The target is a bacterial protein of the YybH family. Its binding site combines a helical stretch rich in alanine, a neighbouring loop, and a loop and strand that offer both hydrophobic surface and backbone hydrogen bonds.

Target sequence: MTEVFQRGDVDAVLSHYTEDAAVAFEPGKPVSGAAALRAGFEAFAAVTPVFHYDRGHDVMISGDVAVHIAPWTMTGTAPGGTAITEQGLSVATLRRQPDTTWKIAVDNPYGDHLLTAME

Starting nanobody: QVQLQESGGGLVQAGGSLRLSCAASGRTDSIKVTAWFRQTPGKEREFVAAIFQDLPLRLYADSVKGRLTISRGNAKNTVSLQMNVLKPDDTAVYYCAAGDSVSLRDFDYWGQGTQVTVSS

Predicted complex (target, then binder):
């Protein structure tokens, strides 16, 4: 994903998502539809993000549904070299496709946001 | 075209707060992103924060995260920057910028700037 973002190839990023996928670019505010997802990924591509999953992940599979949970950090650079960092708990739901590949159906990078909002 | 006008700058002591506003006029329906930049003499403009028109997404420079908040203003076609716990390093001319695309690299419209001075 990092190299695809750096090339600005949003079509490649979108190919990992189902057609009806929902993505929360901000905590608790999912969007869906090709135009909204493209806009979000294009915005992130502008900061050349590098994602890190240093704390590992959990994957739970039942039939054609999977849940992937991983803490993540991101480092990126805005115009002029300005640092932008983000972090969260990714909670993604995946759906197995007819061709046996897995695609993301719900992408929630802020799976812990209700716990952090209590702070 | 689009015209941007900043307001709300001024002098404040360290630890204080200011609220900047950016009013857009003209053909504002083309705007996809609005951002704040700041500049000190002798340095390049520095990204501060951005808000996107058509998706719920806000981005912040690490140097301001947790202290500055970009939001839609109450008035039509306004964007605000709430600045809390200000530090002398926040002293700069703050510019509003807007773009017809979601790119953060190219902004089509710029305001004239508003001075923020934070005394120690």
């Amino acid at each position: 994903m990092t190299e695809v973002f750096q090339r600005g190839d949003v079509d490649a990023v979108l190919s990992h998502y189902t057609e009806d996928a929902a993505v929360a670019f901000e905590p608790g505010k999912p969007v869906s539809g090709a135009a909204a997802l493209r806009a979000g990924f294009e915005a992130f591509a502008a900061v050349t993000p590098v994602f890190h999953y240093d704390r590992g992940h959990d994957v739970m599979i039942s039939g054609d549904v999977a849940v992937h949970i991983a803490p993540w950090t991101m480092t990126g650079t805005a115009p002029g070299g300005t640092a932008i960092t983000e972090q969260g708990l990714s909670v993604a739901t995946l759906r197995r496709q007819p061709d046996t590949t897995w695609k993301i159906a719900v992408d929630n990078p802020y799976g812990d946001h209700l716990l952090t909002a209590m702070e | 075209q689009v015209q941007l006008q900043e307001s709300g700058g001024g002098l404040v002591q360290a630890g204080g707060s200011l609220r900047l506003s950016c009013a857009a006029s003209g053909r504002t329906d083309s705007i996809k992103v609005t951002a704040w930049f700041r500049q000190t003499p002798g340095k390049e403009r520095e990204f501060v924060a951005a808000i996107f028109q058509d998706l719920p997404l806000r981005l912040y420079a690490d140097s301001v995260k947790g202290r500055l908040t970009i939001s839609r203003g109450n008035a039509k076609n306004t964007v605000s920057l709430q600045m809390n716990v200000l530090k002398p390093d926040d002293t700069a001319v703050y510019y509003c910028a807007a773009g017809d695309s979601v790119s953060l690299r190219d902004f089509d419209y710029w305001g004239q700037g508003t001075q923020v001075t934070v005394s120690s």

Numbering is sequential along each chain, not by an antibody scheme. All structures and outcomes here come from computation, and no affinity has been measured.

At the start, the binder's CDR2 lies against the target's helical stretch and the loop from Phe25 to Val31, while CDR3 reaches target Glu42, Ala46 and Pro79. Binder framework residues Phe47, Asp62 and Lys65 meet the target between Ala78 and Glu86. Each round makes substitutions in the running best and is compared with it.

## Round 1

What does p.Arg105Val do in CDR3?

Prediction: Affinity is essentially unchanged. Binder Arg105 only grazes target Ala45, Ala46, Thr48 and Pro79, and valine just brushes Pro79. The arginine appears to contribute little here. The starting design remains the running best.

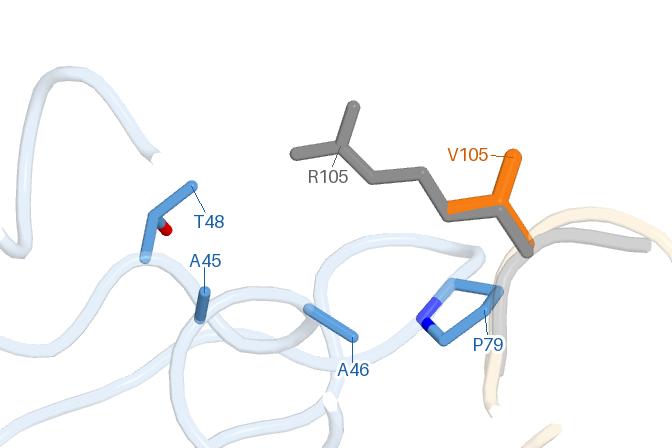
The p.Arg105Val site, with the old side chain gray, the new one orange, and target Ala45, Ala46, Thr48 and Pro79 blue. Each close-up shows one of several predicted models, with close polar atoms joined by dashes; the text counts only contacts that most of the models share.

## Round 2

How does p.Phe52Gly/p.Pro56Leu/p.Arg58Gln/p.Val102Lys fare?

Prediction: The modelled interface deteriorates sharply, and the binder cannot be placed reliably. The original residues touch target Ala43, Lys29, Val31 and Glu42, and binder Arg58 forms a salt bridge with target Glu26. No single substitution can be blamed, and the set is dropped.

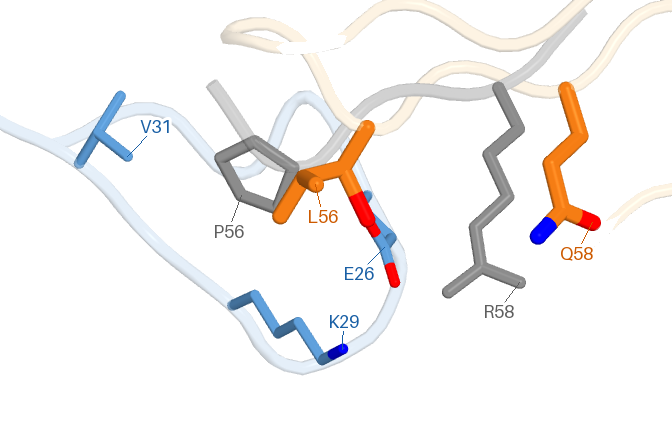
The p.Pro56Leu/p.Arg58Gln substitutions beside target Glu26, Lys29 and Val31.

## Round 3

What comes of p.Arg105Gln?

Prediction: It is harmless but brings no gain. Glutamine rests against target Pro79, which arginine only skims. As with valine, losing this positive charge seems to matter little. Arg105 stays.

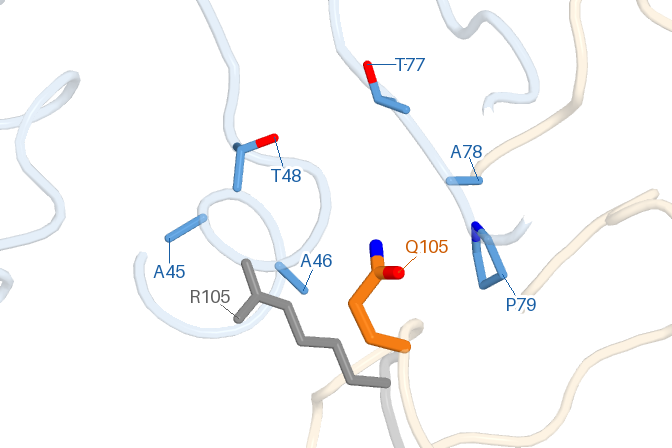
The p.Arg105Gln site with target Ala46, Thr77, Ala78 and Pro79.

## Round 4

What happens with p.Pro56Tyr in CDR2?

Prediction: Affinity decreases. Binder Pro56 sits against target Lys29 and Val31, whereas tyrosine leans on Glu26, and binder Arg58 loses its backbone hydrogen bond to that glutamate. Proline's compact, rigid ring may hold the loop in a shape that fits. It is retained.

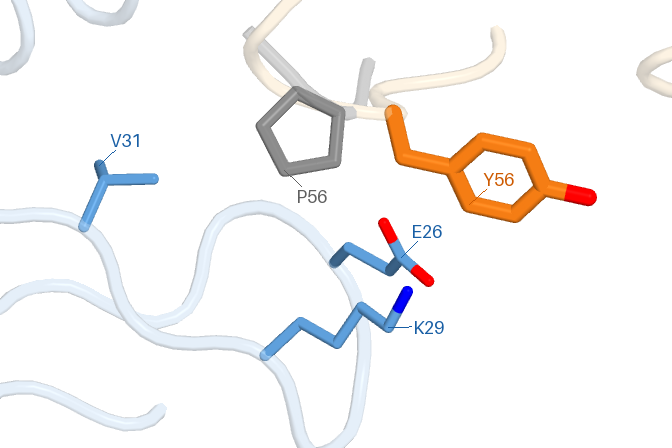
The p.Pro56Tyr site with target Glu26, Lys29 and Val31.

## Round 5

What is the effect of p.Leu57Arg in CDR2?

Prediction: The modelled interface holds steady. Arginine keeps leucine's contacts with target Phe25 and Phe44, adding a salt bridge to target Glu86 and a hydrogen bond to target Tyr110. However, binder Lys65 loses its own bridge to Glu86, so gain and loss may cancel. Leu57 stays.

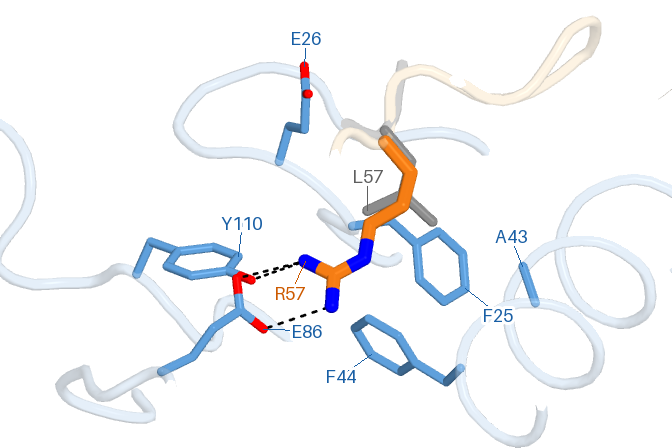
The p.Leu57Arg site with target Phe25, Phe44, Glu86 and Tyr110.

## Round 6

How does p.Pro56Leu fare alone?

Prediction: It diminishes binding. Leucine gives up proline's contacts with target Lys29 and Val31 and hardly reaches Glu26. Together with the tyrosine result, this suggests that shape matters more here than hydrophobic bulk. The substitution is discarded.

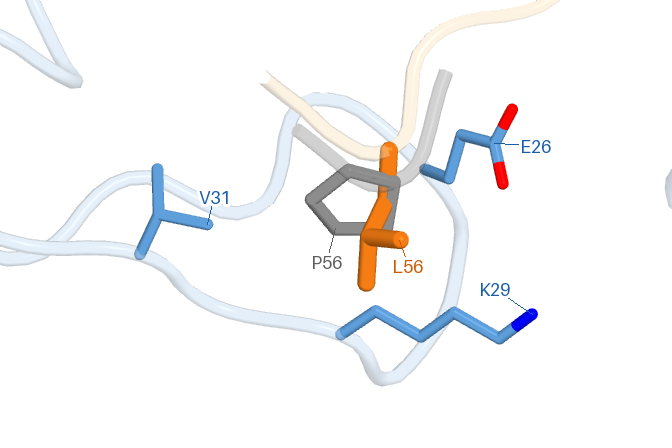
The p.Pro56Leu site with target Glu26, Lys29 and Val31.

## Round 7

What follows from p.Pro56Glu/p.Leu57Gln/p.Arg58Tyr/p.Val102Leu?

Prediction: The set is very harmful, leaving no dependable model of the complex. It replaces the proline, the leucine against target Phe25 and Phe44, the arginine paired with target Glu26, and the valine beside target Glu42. Their separate effects cannot be untangled, and the starting design stands.

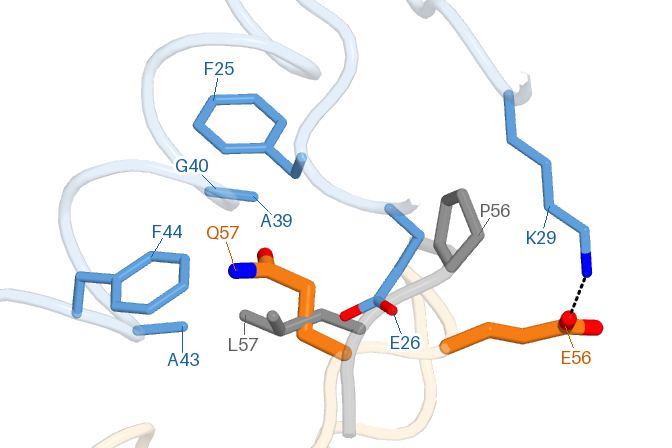
The p.Pro56Glu/p.Leu57Gln substitutions with target Phe25, Glu26, Lys29 and Phe44.

## Round 8

What does p.Phe52Trp do in CDR2?

Prediction: It greatly boosts binding. Both rings lie against target Ala43, and binder Leu55 loses its contact with target Phe25, so the contacts alone do not explain the gain. The broader indole may better cover the helix surface left open by a small alanine. This design becomes the running best.

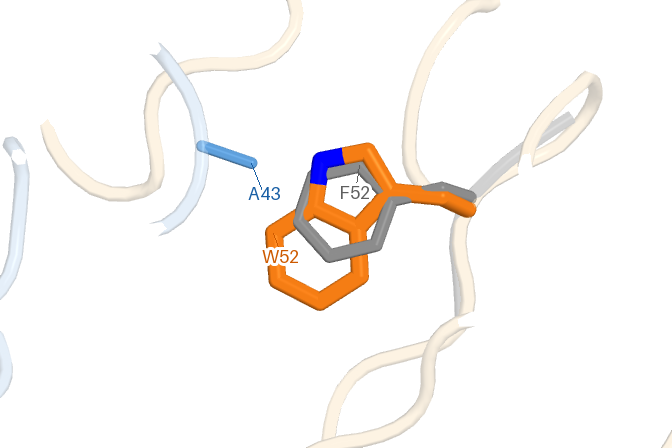
The p.Phe52Trp site with target Ala43.

## Round 9

What comes of p.Ile31Leu in CDR1?

Prediction: Affinity stays about level. Neither side chain makes lasting contact with the target, so a swap between similar residues probably has little to act on. Ile31 is kept.

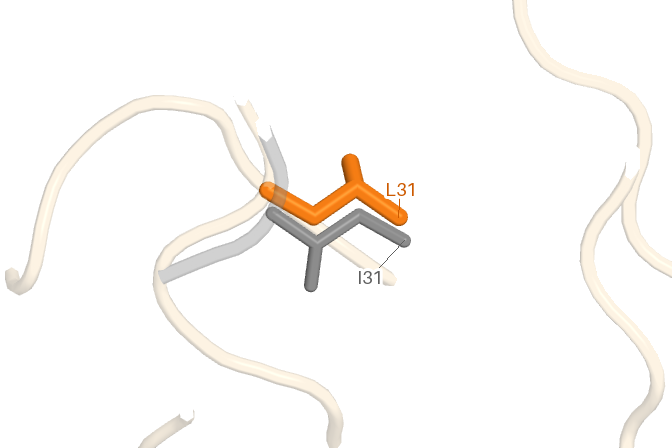
The p.Ile31Leu site, with no target residue near enough to draw.

## Round 10

How does p.Trp52Arg fare?

Prediction: Affinity decreases steeply, and the binder's position becomes uncertain. A flexible, charged chain replaces the flat ring over target Ala43, whose methyl group offers a charge no partner. Size alone seems insufficient at this position, and Trp52 stays.

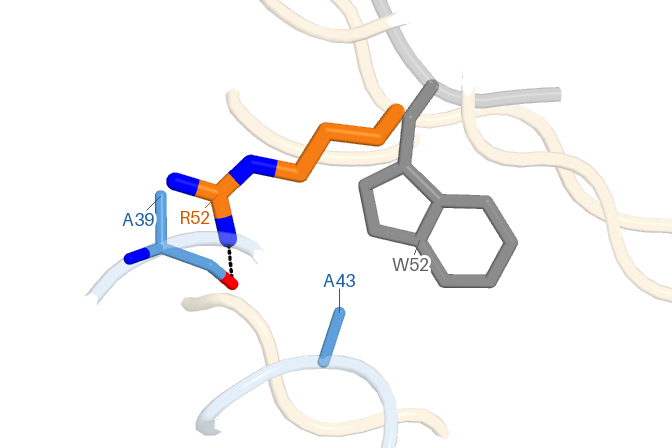
The p.Trp52Arg site with target Ala39 and Ala43.

## Round 11

What happens with p.Leu55Asp in CDR2?

Prediction: The modelled interface deteriorates severely, with no trustworthy binding arrangement. Binder Leu55 covers target Ala39 and Gly40. Aspartate would probably have to shed water against this nonpolar patch with nothing to offset its charge. The substitution is dropped.

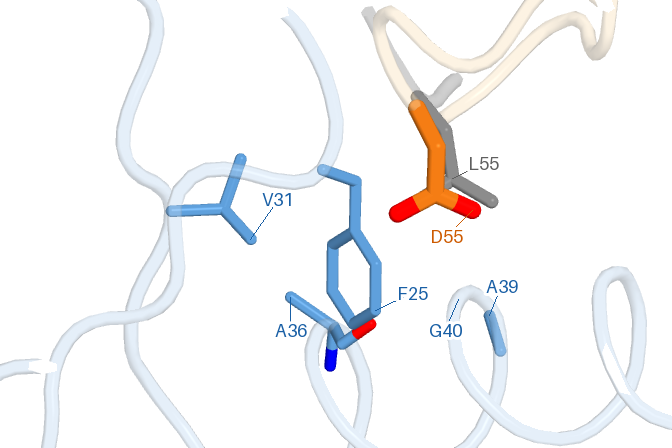
The p.Leu55Asp site with target Ala36, Ala39 and Gly40.

## Round 12

What is the effect of p.Trp52Phe/p.Leu55Phe/p.Leu104Ile/p.Arg105Asn?

Prediction: The set reduces affinity. Binder Phe52 still meets target Ala43, and Phe55 shifts from target Ala39 toward Ala43. Binder Ile104 adds target Val47 and Ala78, while binder Phe47 gains target Pro79. Asn105 lacks the hydrogen bonds that Arg105 makes in the running best to the backbone of target Ala46 and Thr77. Given round 8, losing tryptophan is a plausible cause, though it is not isolated here. The set is not kept.

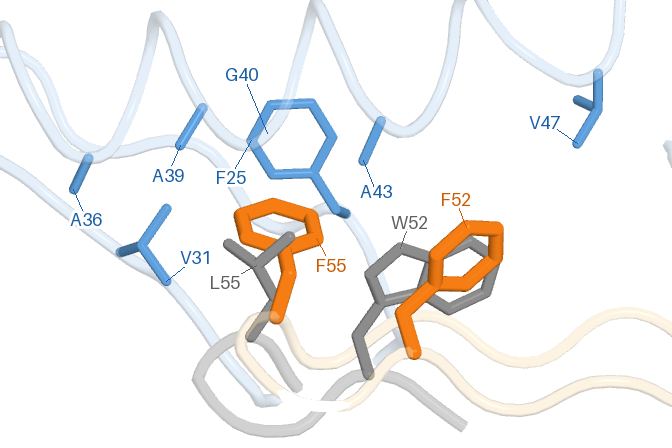
The p.Trp52Phe/p.Leu55Phe substitutions with target Ala39, Gly40 and Ala43.

## Round 13

How does p.Leu104Ile in CDR3 fare alone?

Prediction: It enhances affinity. Leucine touches target Pro79, while isoleucine also reaches Val47 and Ala78, although binder Phe47 loses target Thr82. Branching nearer the backbone seems to suit this hydrophobic corner, so the decline in round 12 likely comes from the accompanying substitutions. The Ile104 design is now the running best.

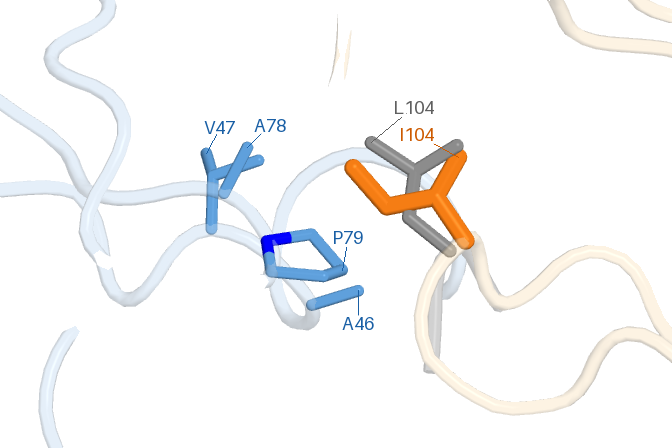
The p.Leu104Ile site with target Ala46, Val47, Ala78 and Pro79.

## Round 14

What does p.Val102Arg do in CDR3?

Prediction: It is harmful. Valine rests on target Glu42 and Ala43. Arginine touches Ala39 and Ala43 and forms a salt bridge with Glu42, while binder Arg105 gains a hydrogen bond to target Thr77. These additions do not explain the decline, though an exposed ion pair may not repay the cost of immobilizing a long side chain. Val102 stays.

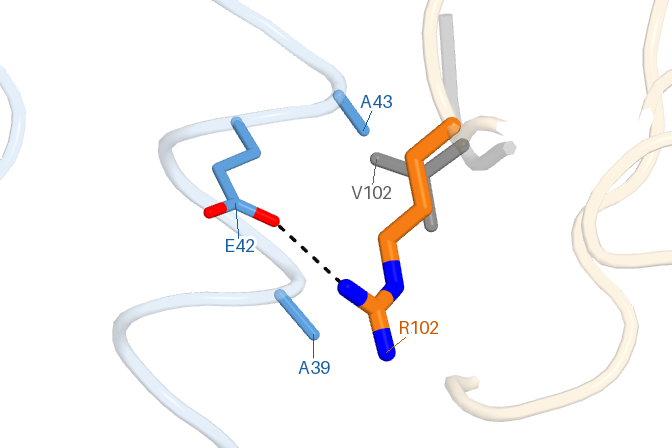
The p.Val102Arg site with target Ala39, Glu42 and Ala43.

## Round 15

What follows from p.Leu55Gln/p.Arg58Asn/p.Leu59Phe/p.Arg105Trp?

Prediction: Binding is greatly diminished. Binder Asn58 loses arginine's salt bridge and backbone hydrogen bond to target Glu26, and Gln55 brings a polar group to target Ala39 and Gly40 while leaving Ala36. Binder Leu57 gains Glu26 and Ala43 on the target but loses Phe25. Binder Phe59 adds target Val47 and Ile84, and Trp105 lies along target Thr77 to Pro79. The extra aromatic contact apparently cannot offset the losses, and the set is discarded.

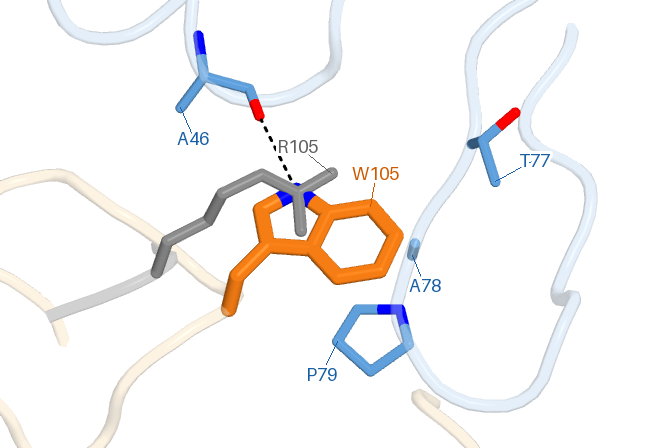
The p.Arg105Trp substitution with target Ala46, Thr77, Ala78 and Pro79.

## Round 16

What comes of p.Leu55Ile/p.Leu57Met/p.Arg105Asn/p.Phe107Leu?

Prediction: The modelled interface improves. Binder Ile55 keeps target Ala36 and Ala39 but leaves Gly40, while Met57 adds target Ala43 to Phe25 and Phe44. Binder Asn105 retains the hydrogen bond to the target backbone at Ala46 but not Thr77, and position 107 has no stable target contact before or after. Binder Phe47 regains target Thr82 as binder Leu59 loses target Phe44. Flexible methionine may fill its space better, but no single substitution can take the credit. All are carried forward.

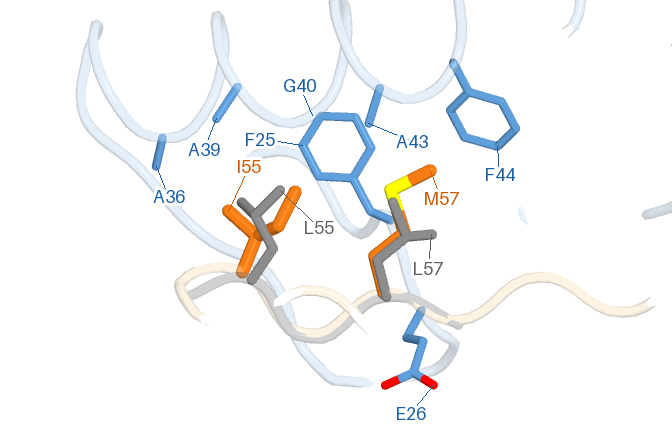
The p.Leu55Ile/p.Leu57Met substitutions with target Phe25, Ala36, Ala39, Ala43 and Phe44.

## What the predictions favor

The best design overall is that of round 16, carrying p.Phe52Trp/p.Leu55Ile/p.Leu57Met/p.Leu104Ile/p.Arg105Asn/p.Phe107Leu. Its interface is modelled with confidence, and it is predicted to bind far better than the start.

Final nanobody: QVQLQESGGGLVQAGGSLRLSCAASGRTDSIKVTAWFRQTPGKEREFVAAIWQDIPMRLYADSVKGRLTISRGNAKNTVSLQMNVLKPDDTAVYYCAAGDSVSINDLDYWGQGTQVTVSS

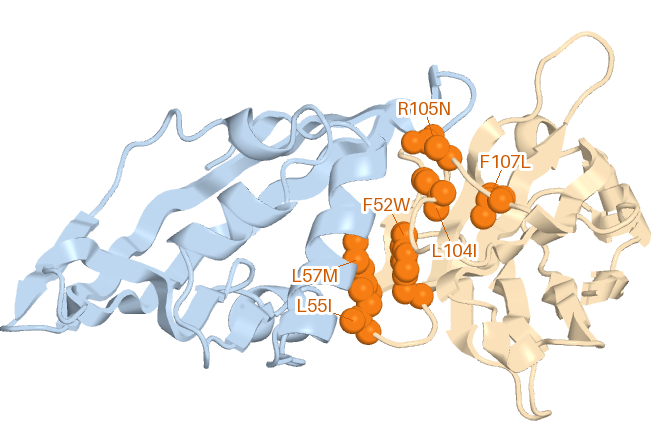
The whole final complex, with the target pale blue, the binder pale orange, and side chains that differ from the start as orange spheres.

The predictions favor close-fitting hydrophobic side chains on this target. In the binder, that means tryptophan at 52 over target Ala43, leucine or isoleucine at 55 beside target Ala39, and isoleucine at 104 against target Ala78 and Pro79. Binder position 57 accepts leucine, methionine or even arginine, all of which reach target Phe25 and Phe44. Proline is preferred at binder 56 and valine over arginine at 102, while 105 is tolerant.

The best design also keeps binder Arg58 paired with target Glu26, and framework Phe47, Asp62 and Lys65 along the target strand, although none of these is tested alone. The substitutions to avoid are those that put charge at binder 52 or 55 or replace Pro56 with a bulkier residue. An added salt bridge does not raise predicted affinity at either 57 or 102, so the results favor fitting the target's nonpolar surface while preserving the existing polar links.